Designing a nanobody against L-rhamnose mutarotase

The target is a bacterial L-rhamnose mutarotase, an enzyme that interconverts the alpha and beta forms of L-rhamnose.

Target sequence: MKQAFVMQLKPGCEAQYRQRHDEIWPDLVVLLKDYGIADYHIYLQPQTLQLFAHCSVPDNFDGAALKQEAVMQRWWHSMSPLMATLPGSHEPLSIPLQPMFCLE

Starting nanobody sequence: QVQLVESGGGLVQAGDSLRLSCAASGRTFSLLWIGWFRQAPGKERERVASIFIQLQYPDYADSVKGRFTISRDNAKRTLYLQMNTLKPEDTAVYYCAAEDYSSNIYWGQGTQVTVSS

Co-folded model of the target and the binder:
Amino acid sequence: MKQAFVMQLKPGCEAQYRQRHDEIWPDLVVLLKDYGIADYHIYLQPQTLQLFAHCSVPDNFDGAALKQEAVMQRWWHSMSPLMATLPGSHEPLSIPLQPMFCLE
Amino acid sequence: QVQLVESGGGLVQAGDSLRLSCAASGRTFSLLWIGWFRQAPGKERERVASIFIQLQYPDYADSVKGRFTISRDNAKRTLYLQMNTLKPEDTAVYYCAAEDYSSNIYWGQGTQVTVSS
Repeated sequence: MKQAFVMQLKPGCEAQYRQRHDEIWPDLVVLLKDYGIADYHIYLQPQTLQLFAHCSVPDNFDGAALKQEAVMQRWWHSMSPLMATLPGSHEPLSIPLQPMFCLE
Repeated sequence: QVQLVESGGGLVQAGDSLRLSCAASGRTFSLLWIGWFRQAPGKERERVASIFIQLQYPDYADSVKGRFTISRDNAKRTLYLQMNTLKPEDTAVYYCAAEDYSSNIYWGQGTQVTVSS
């Protein structure tokens, strides 16, 4: 099933955010694929610095367990200076988007 | 620079409601989020609720979902926390907090909320 969400980049962090993902850790890629995440795309709206993302996840996707994984936590810690996080946390602010249309 | 001043704390009984206010002043147009934290005796400070201002997105800790409501009055530059169905576990000092886009964190001085059984 599809998930879509929006995150918020901080000003001046566009190039670093892109570079960090260009250099994504191999252990993180393995972790995300092990949880069944596929077709993961992130887009930037350059005026608002909103990051729009979507991916596919399995029906039994355990997002709460993924959030507890050490590799995920370390990645979030490394990315947290570049973007909005949940207050008191390194976890990125991630606002779920409501599906409105799907052309199959 | 941002100054945050809380008010509205007090002693109430379990099941009661209480509304906290946070007056914000200074460079509030540069804030990323504004919200509430609380600290009970012997515990670490924890997030209660926040609003990401540009995104207009409220976020709540699981322990308060459905009971607490965060809101802003932009004209008054005031943040509110409506606390319904209060429990003794909600007893804490409640702090207004905010972060700007330069990663500076601002804290109020706190207001005590005490919920008796």

The site consists mainly of target loops, including K10 and P11, the stretch from A84 to G88, and the hydrophobic pair L93 and I95. Numbering is sequential along each chain and follows no antibody scheme. All complexes here are computer models, so the outcomes drawn from them are predictions rather than measurements. Each variant is made from, and compared with, the best design so far, called the parent.

Binder E99, in CDR3, forms a salt bridge with target K10. What does E99Y do?

Result: The substitution is predicted to be deleterious, and the variant cannot be placed reliably on the target. Tyrosine is bulky and uncharged, so it probably makes a poor partner for the lysine.

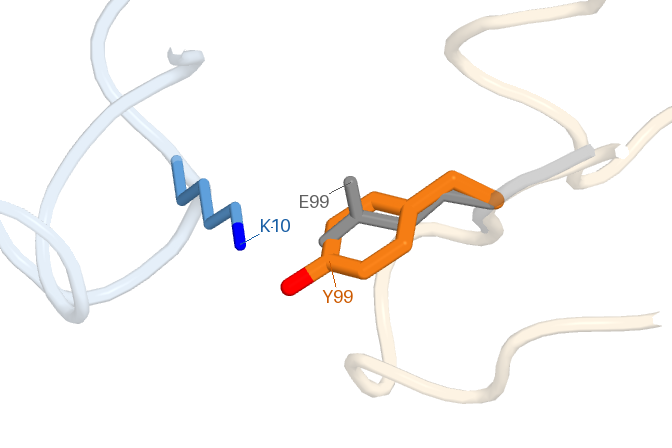
E99Y is overlaid on the parent's pose, with the old side chain in gray, the new one in orange and target K10 in blue. Throughout, dashed lines are the polar contacts of just the one model drawn; some don't hold up in repeat predictions, and the text doesn't count them.

Binder S30, in CDR1, has no consistent contact with the target. How does S30D fare?

Result: It is predicted to be neutral, and the parent is retained. Aspartate also stays clear of the target, which may explain why the added charge matters little.

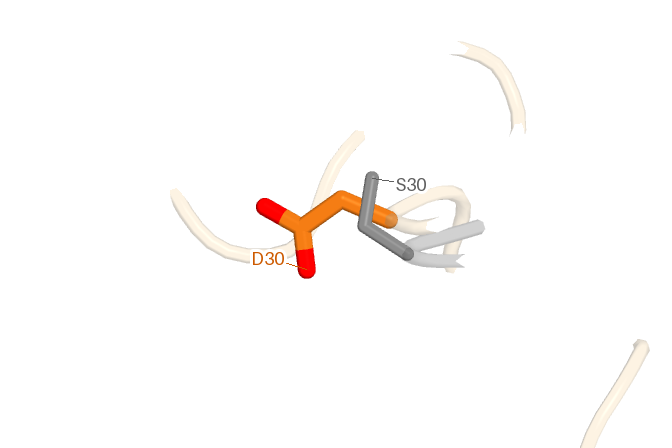
S30D is shown with no target residue near enough to draw.

Binder Q54 in CDR2 grazes target T48, while Y101 in CDR3 rests on target P11. What follows from Q54T with Y101E?

Result: The variant ranks lower, and its binding position is uncertain. Aromatic rings pack well against proline, so losing the tyrosine is a plausible cause, although Q54T may contribute.

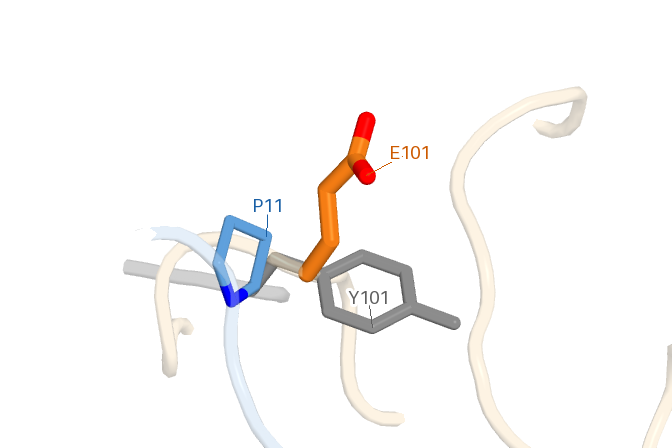
Y101E is shown beside target P11.

In CDR2, binder L55 lies against target Q50 and I95, and Y57 against target L93 and I95. What happens with L55I and Y57D?

Result: The modelled interface deteriorates, leaving no dependable arrangement. Aspartate is probably ill suited to this hydrophobic patch, but its effect cannot be separated from the altered branching at position 55.

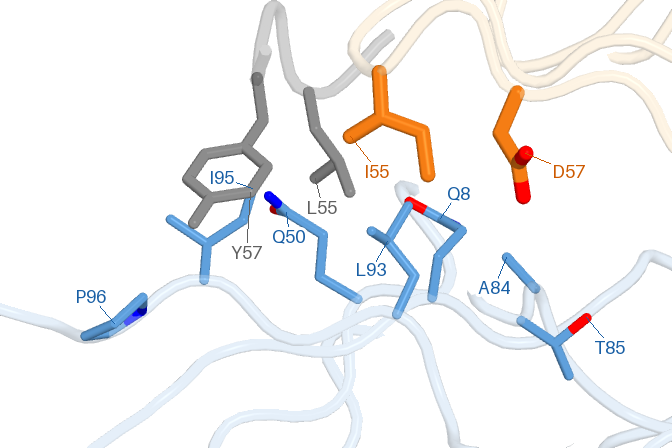
L55I and Y57D appear with target residues including Q8, Q50, L93 and I95.

Binder L32 in CDR1 touches target A84, and E99 pairs with target K10. How does L32V with E99I compare with the parent?

Result: It ranks worse, and its contacts cannot be assigned with confidence. Valine has less reach than leucine and isoleucine cannot form a salt bridge, so either could be responsible.

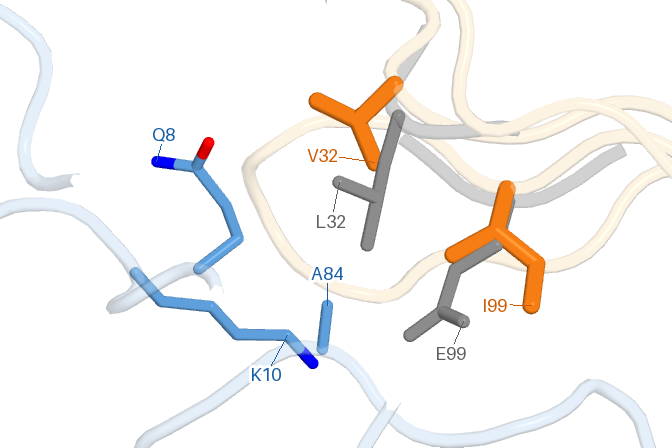
L32V and E99I are overlaid on the parent's pose with target Q8, K10 and A84.

L55I rebranches the binder side chain against target Q50 and I95, while E99D shortens the acid paired with target K10. What is their joint effect?

Result: Together they are predicted to destabilize the complex, and no clear binding mode emerges. Both preserve chemical character, which suggests that length or shape matters at one or both positions.

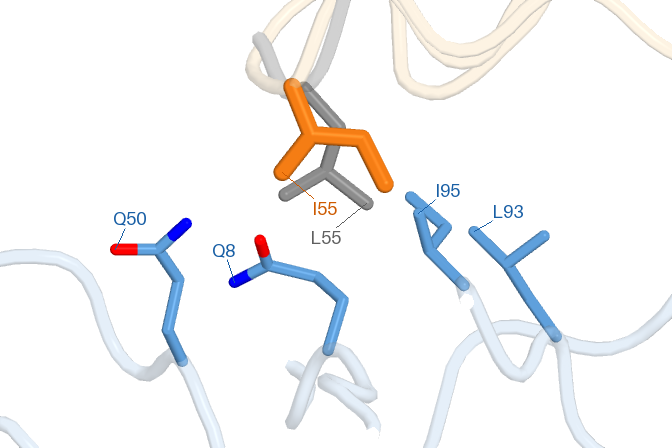
L55I is overlaid on the parent's pose with target Q8, Q50, L93 and I95.

Binder P58, in CDR2, makes no lasting contact with the target. What does P58I do?

Result: The variant ranks far higher and becomes the parent. I58 does not engage the target either, but binder L55 gains contact with target Q8 and loses it with I95. Proline restricts the backbone, so replacing it may let CDR2 settle differently. The residue's own contacts do not explain the gain.

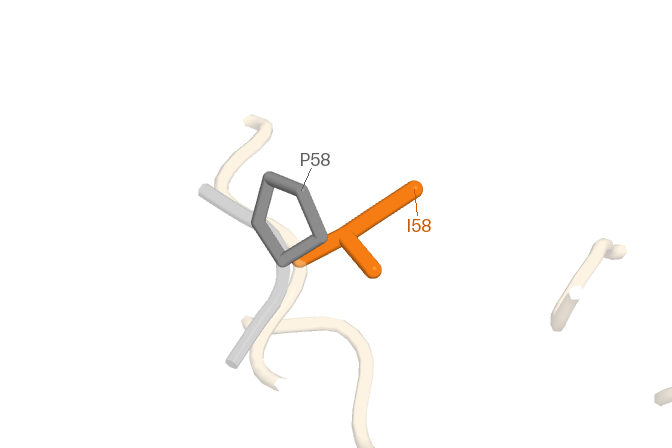
P58I is shown with no target residue within drawing range.

Binder L55 now rests on target Q8, and E99 still pairs with target K10. How does L55F with E99Q fare?

Result: This pair is predicted to be strongly deleterious, with no reliable placement of the binder. Glutamine keeps roughly the shape of glutamate without its charge, while phenylalanine may crowd Q8. Both could contribute.

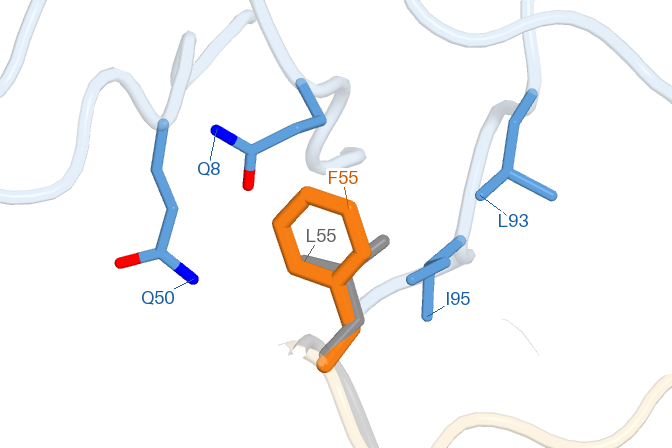
L55F is laid onto the parent's pose near target Q8, Q50, L93 and I95.

Binder F52, in CDR2, sits against target P87 and L93. What happens when F52Y is combined with L55F, at the contact with target Q8?

Result: The modelled interface deteriorates sharply, and its geometry becomes uncertain. A hydroxyl entering a nonpolar contact, extra bulk at position 55, or both may be to blame.

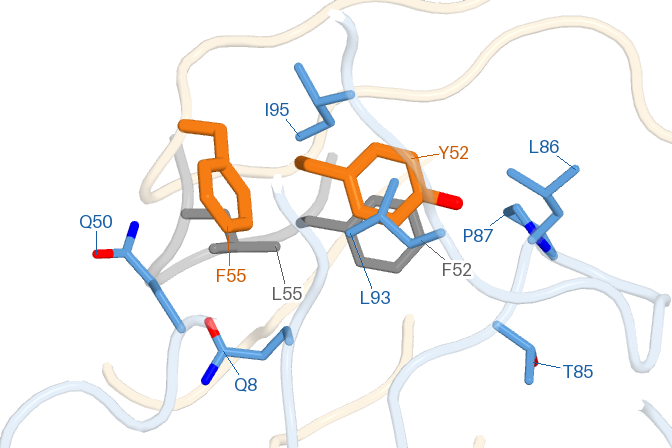
F52Y and L55F appear with target residues including Q8, P87, L93 and I95.

F52M alone replaces the binder's ring against target P87 and L93 with a flexible nonpolar chain. Where does it rank?

Result: It ranks far below the parent, without a well-defined complex. Hydrophobicity alone seems insufficient here, perhaps because methionine lacks a flat, rigid face to lay against proline.

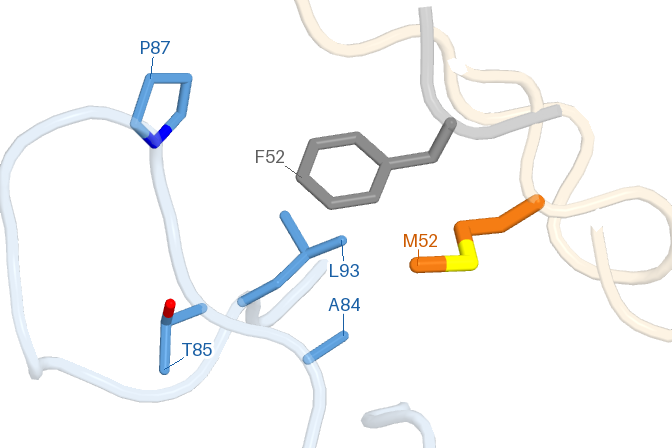
F52M is shown with target A84, T85, P87 and L93.

Binder S103, in CDR3, forms a hydrogen bond with target K10. What is the effect of S103Y?

Result: It is predicted to destabilize the complex greatly, and the new contacts are unresolved. Tyrosine retains a hydroxyl but holds it much farther from the backbone, so it probably cannot reproduce the bond and may crowd the site.

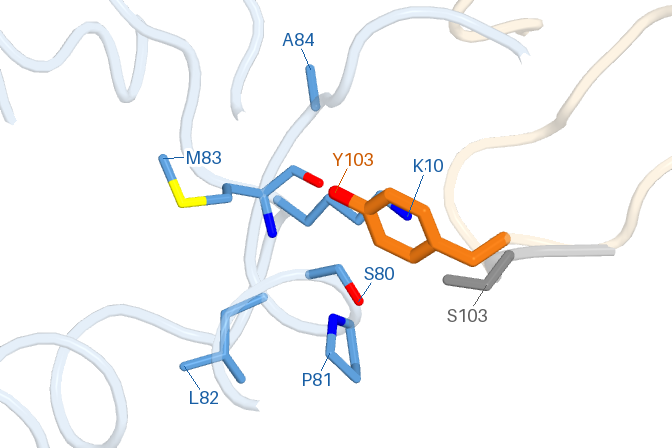
S103Y is overlaid on the parent's pose with target K10 and S80 through A84.

Y101F removes the hydroxyl from the binder's ring on target P11, and S103I replaces the serine bonded to target K10. How do they fare together?

Result: The variant ranks far worse and finds no convincing orientation. Isoleucine's side chain cannot hydrogen bond, a plausible cause given S103Y, but a cost from Y101F cannot be excluded.

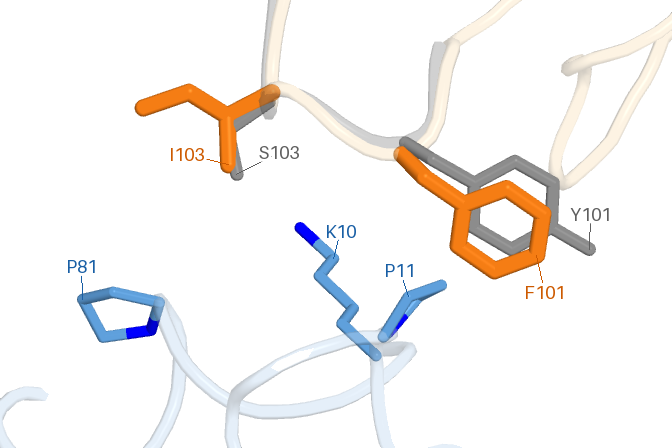
Y101F and S103I appear with target K10, P11 and P81.

What happens when F52H puts a different aromatic ring at the binder's contact with target P87 and L93?

Result: The substitution is predicted to be highly deleterious, leaving the binder's position in doubt. Histidine is smaller and more polar than phenylalanine, and likely covers these nonpolar residues less well.

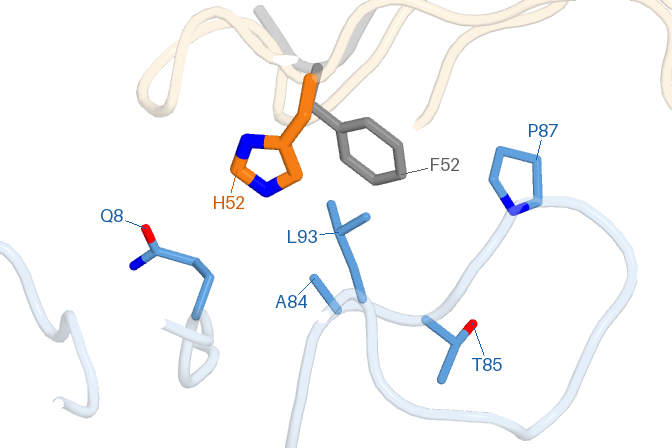
F52H is shown with target Q8, A84, T85, P87 and L93.

Binder L55 touches target Q8, and S103 bonds to target K10. What follows from L55T with S103Y?

Result: This variant ranks far lower, with no trustworthy contacts to inspect. S103Y alone already carries a large predicted penalty, so little can be inferred about threonine at position 55.

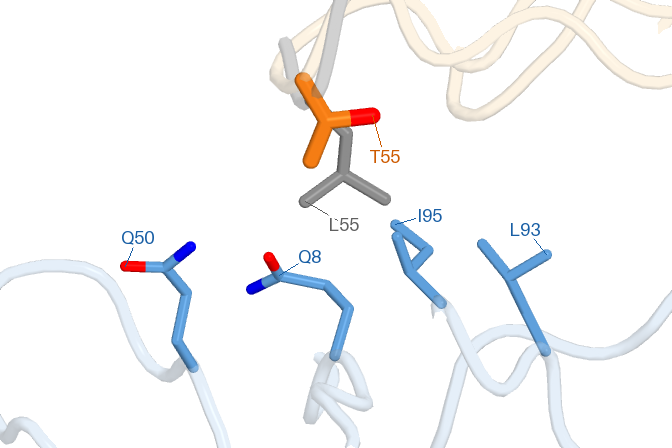
L55T is laid onto the parent's pose with target Q8, Q50, L93 and I95.

E99H exchanges the binder's acid opposite target K10 for a polar ring. How does the complex respond?

Result: The modelled interface deteriorates severely, and no reliable arrangement remains. Histidine can hydrogen bond but offers no negative charge. Together with E99Y, this suggests that the salt bridge is important.

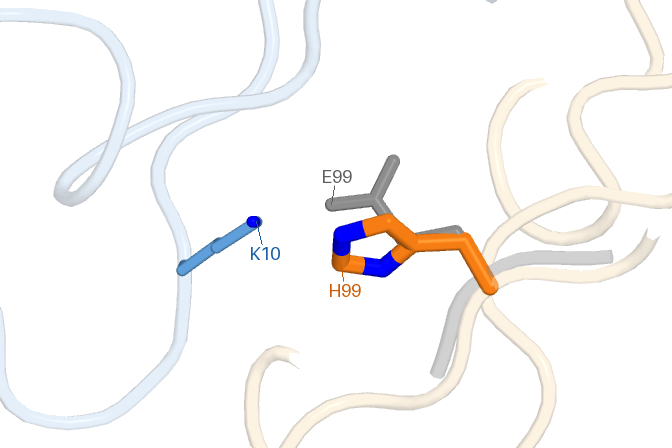
E99H is overlaid on the parent's pose beside target K10.

Binder S30 remains out of regular contact, while F52 lies against target P87 and L93. What does S30D with F52Y do?

Result: The variant ranks lower. Y52 keeps the packing on P87 and L93 and adds a hydrogen bond to the backbone of target T85. Since S30D is predicted to be neutral in the starting design, tyrosine is the likelier cause: its new bond may not repay the cost of taking a hydroxyl out of water. The larger drop for F52Y with L55F also hints that L55F carries its own penalty.

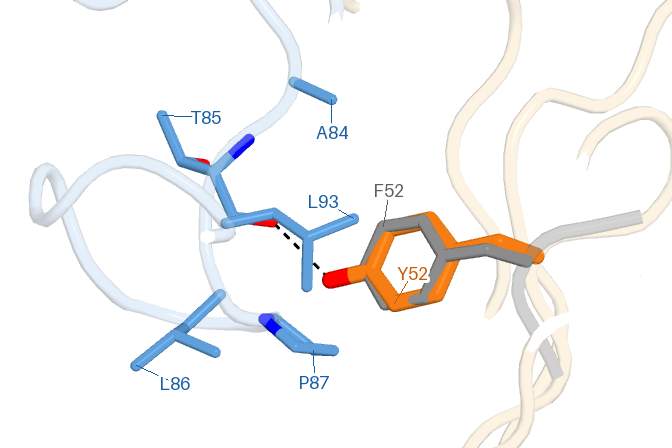
F52Y is shown with target A84 through P87 and L93.

Binder L32 rests against target A84. How does L32S compare with the parent?

Result: It ranks far worse, and the binder cannot be positioned with confidence. Serine is short and polar, so it probably gives up the nonpolar contact with alanine.

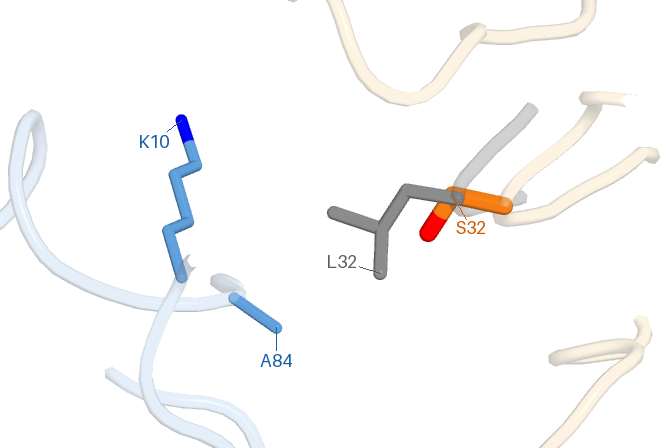
L32S appears with target K10 and A84.

In the present parent, neither binder F29 in CDR1 nor Q54 in CDR2 consistently touches the target. What is the effect of F29D with Q54K?

Result: The pair is predicted to be beneficial, and this variant becomes the parent. Neither new residue makes a persistent target contact, so contacts do not explain the gain. Altered loop shape or surface charge is possible, and neither substitution can be credited alone.

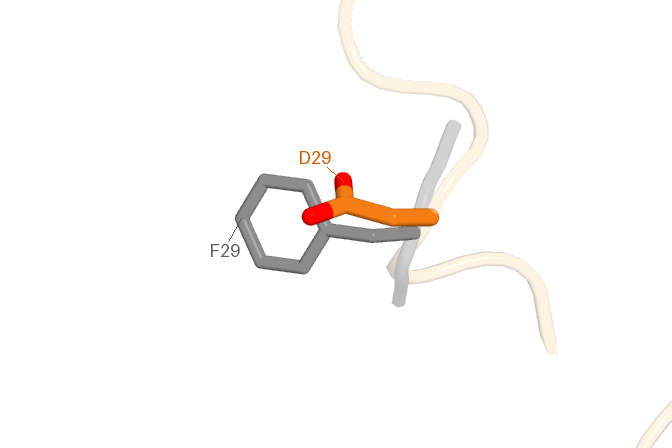
F29D is shown with no target residue close enough to include.

F52E places an acid where the binder's ring meets target P87 and L93. What happens?

Result: It is predicted to destabilize the complex strongly, with no clear binding mode. Neither target side chain can compensate a charge, so glutamate likely loses the ring's packing and is costly to bury.

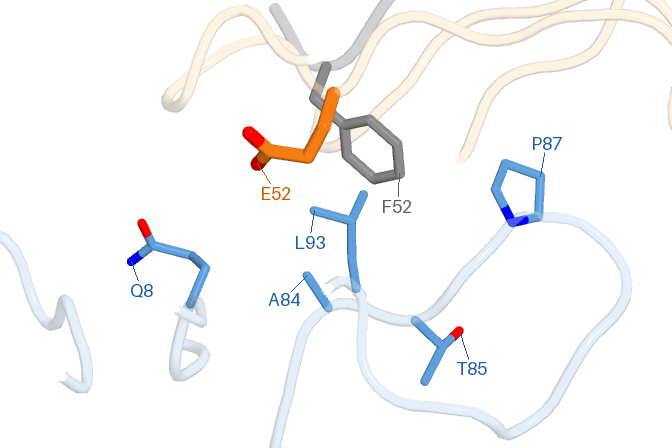
F52E is shown with target Q8, A84, T85, P87 and L93.

The best design overall carries F29D, Q54K and P58I. It ranks far higher than the starting nanobody, and its interface is predicted with moderate confidence.

Final sequence: QVQLVESGGGLVQAGDSLRLSCAASGRTDSLLWIGWFRQAPGKERERVASIFIKLQYIDYADSVKGRFTISRDNAKRTLYLQMNTLKPEDTAVYYCAAEDYSSNIYWGQGTQVTVSS

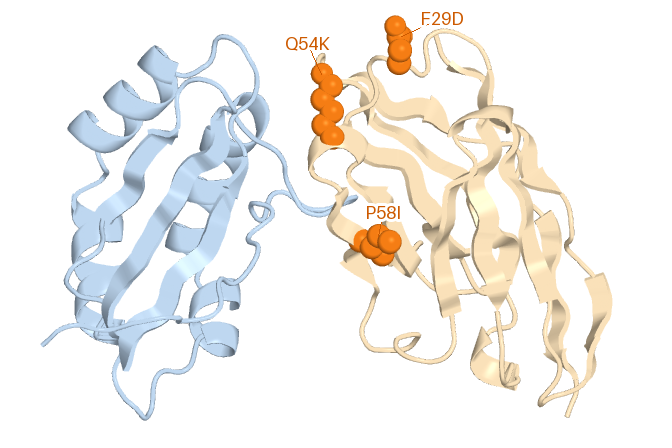
The whole final complex shows the target in pale blue and the binder in pale orange, with side chains that differ from the start as orange spheres.

Against this target, the predictions favor polar partners for K10 alongside nonpolar packing on the neighboring loops. Target K10 is best served by glutamate at binder position 99 and a small serine at 103. Position 52 favors phenylalanine against target P87 and L93, apparently for its flat, nonpolar ring, and position 32 favors leucine against target A84.

The best design also keeps binder L55 on target Q8, Y57 on target L93 and I95, and Y101 on target P11, although the evidence for these comes only from paired substitutions. Binder W33 and framework F37 add packing around target P87 and remain untested.

The predictions argue against removing the charge at 99, enlarging 103, making 32 small and polar, or putting a flexible, polar or charged side chain at 52. They favor preserving the contacting residues while changing others that make no consistent contact themselves: isoleucine at 58, and aspartate at 29 together with lysine at 54.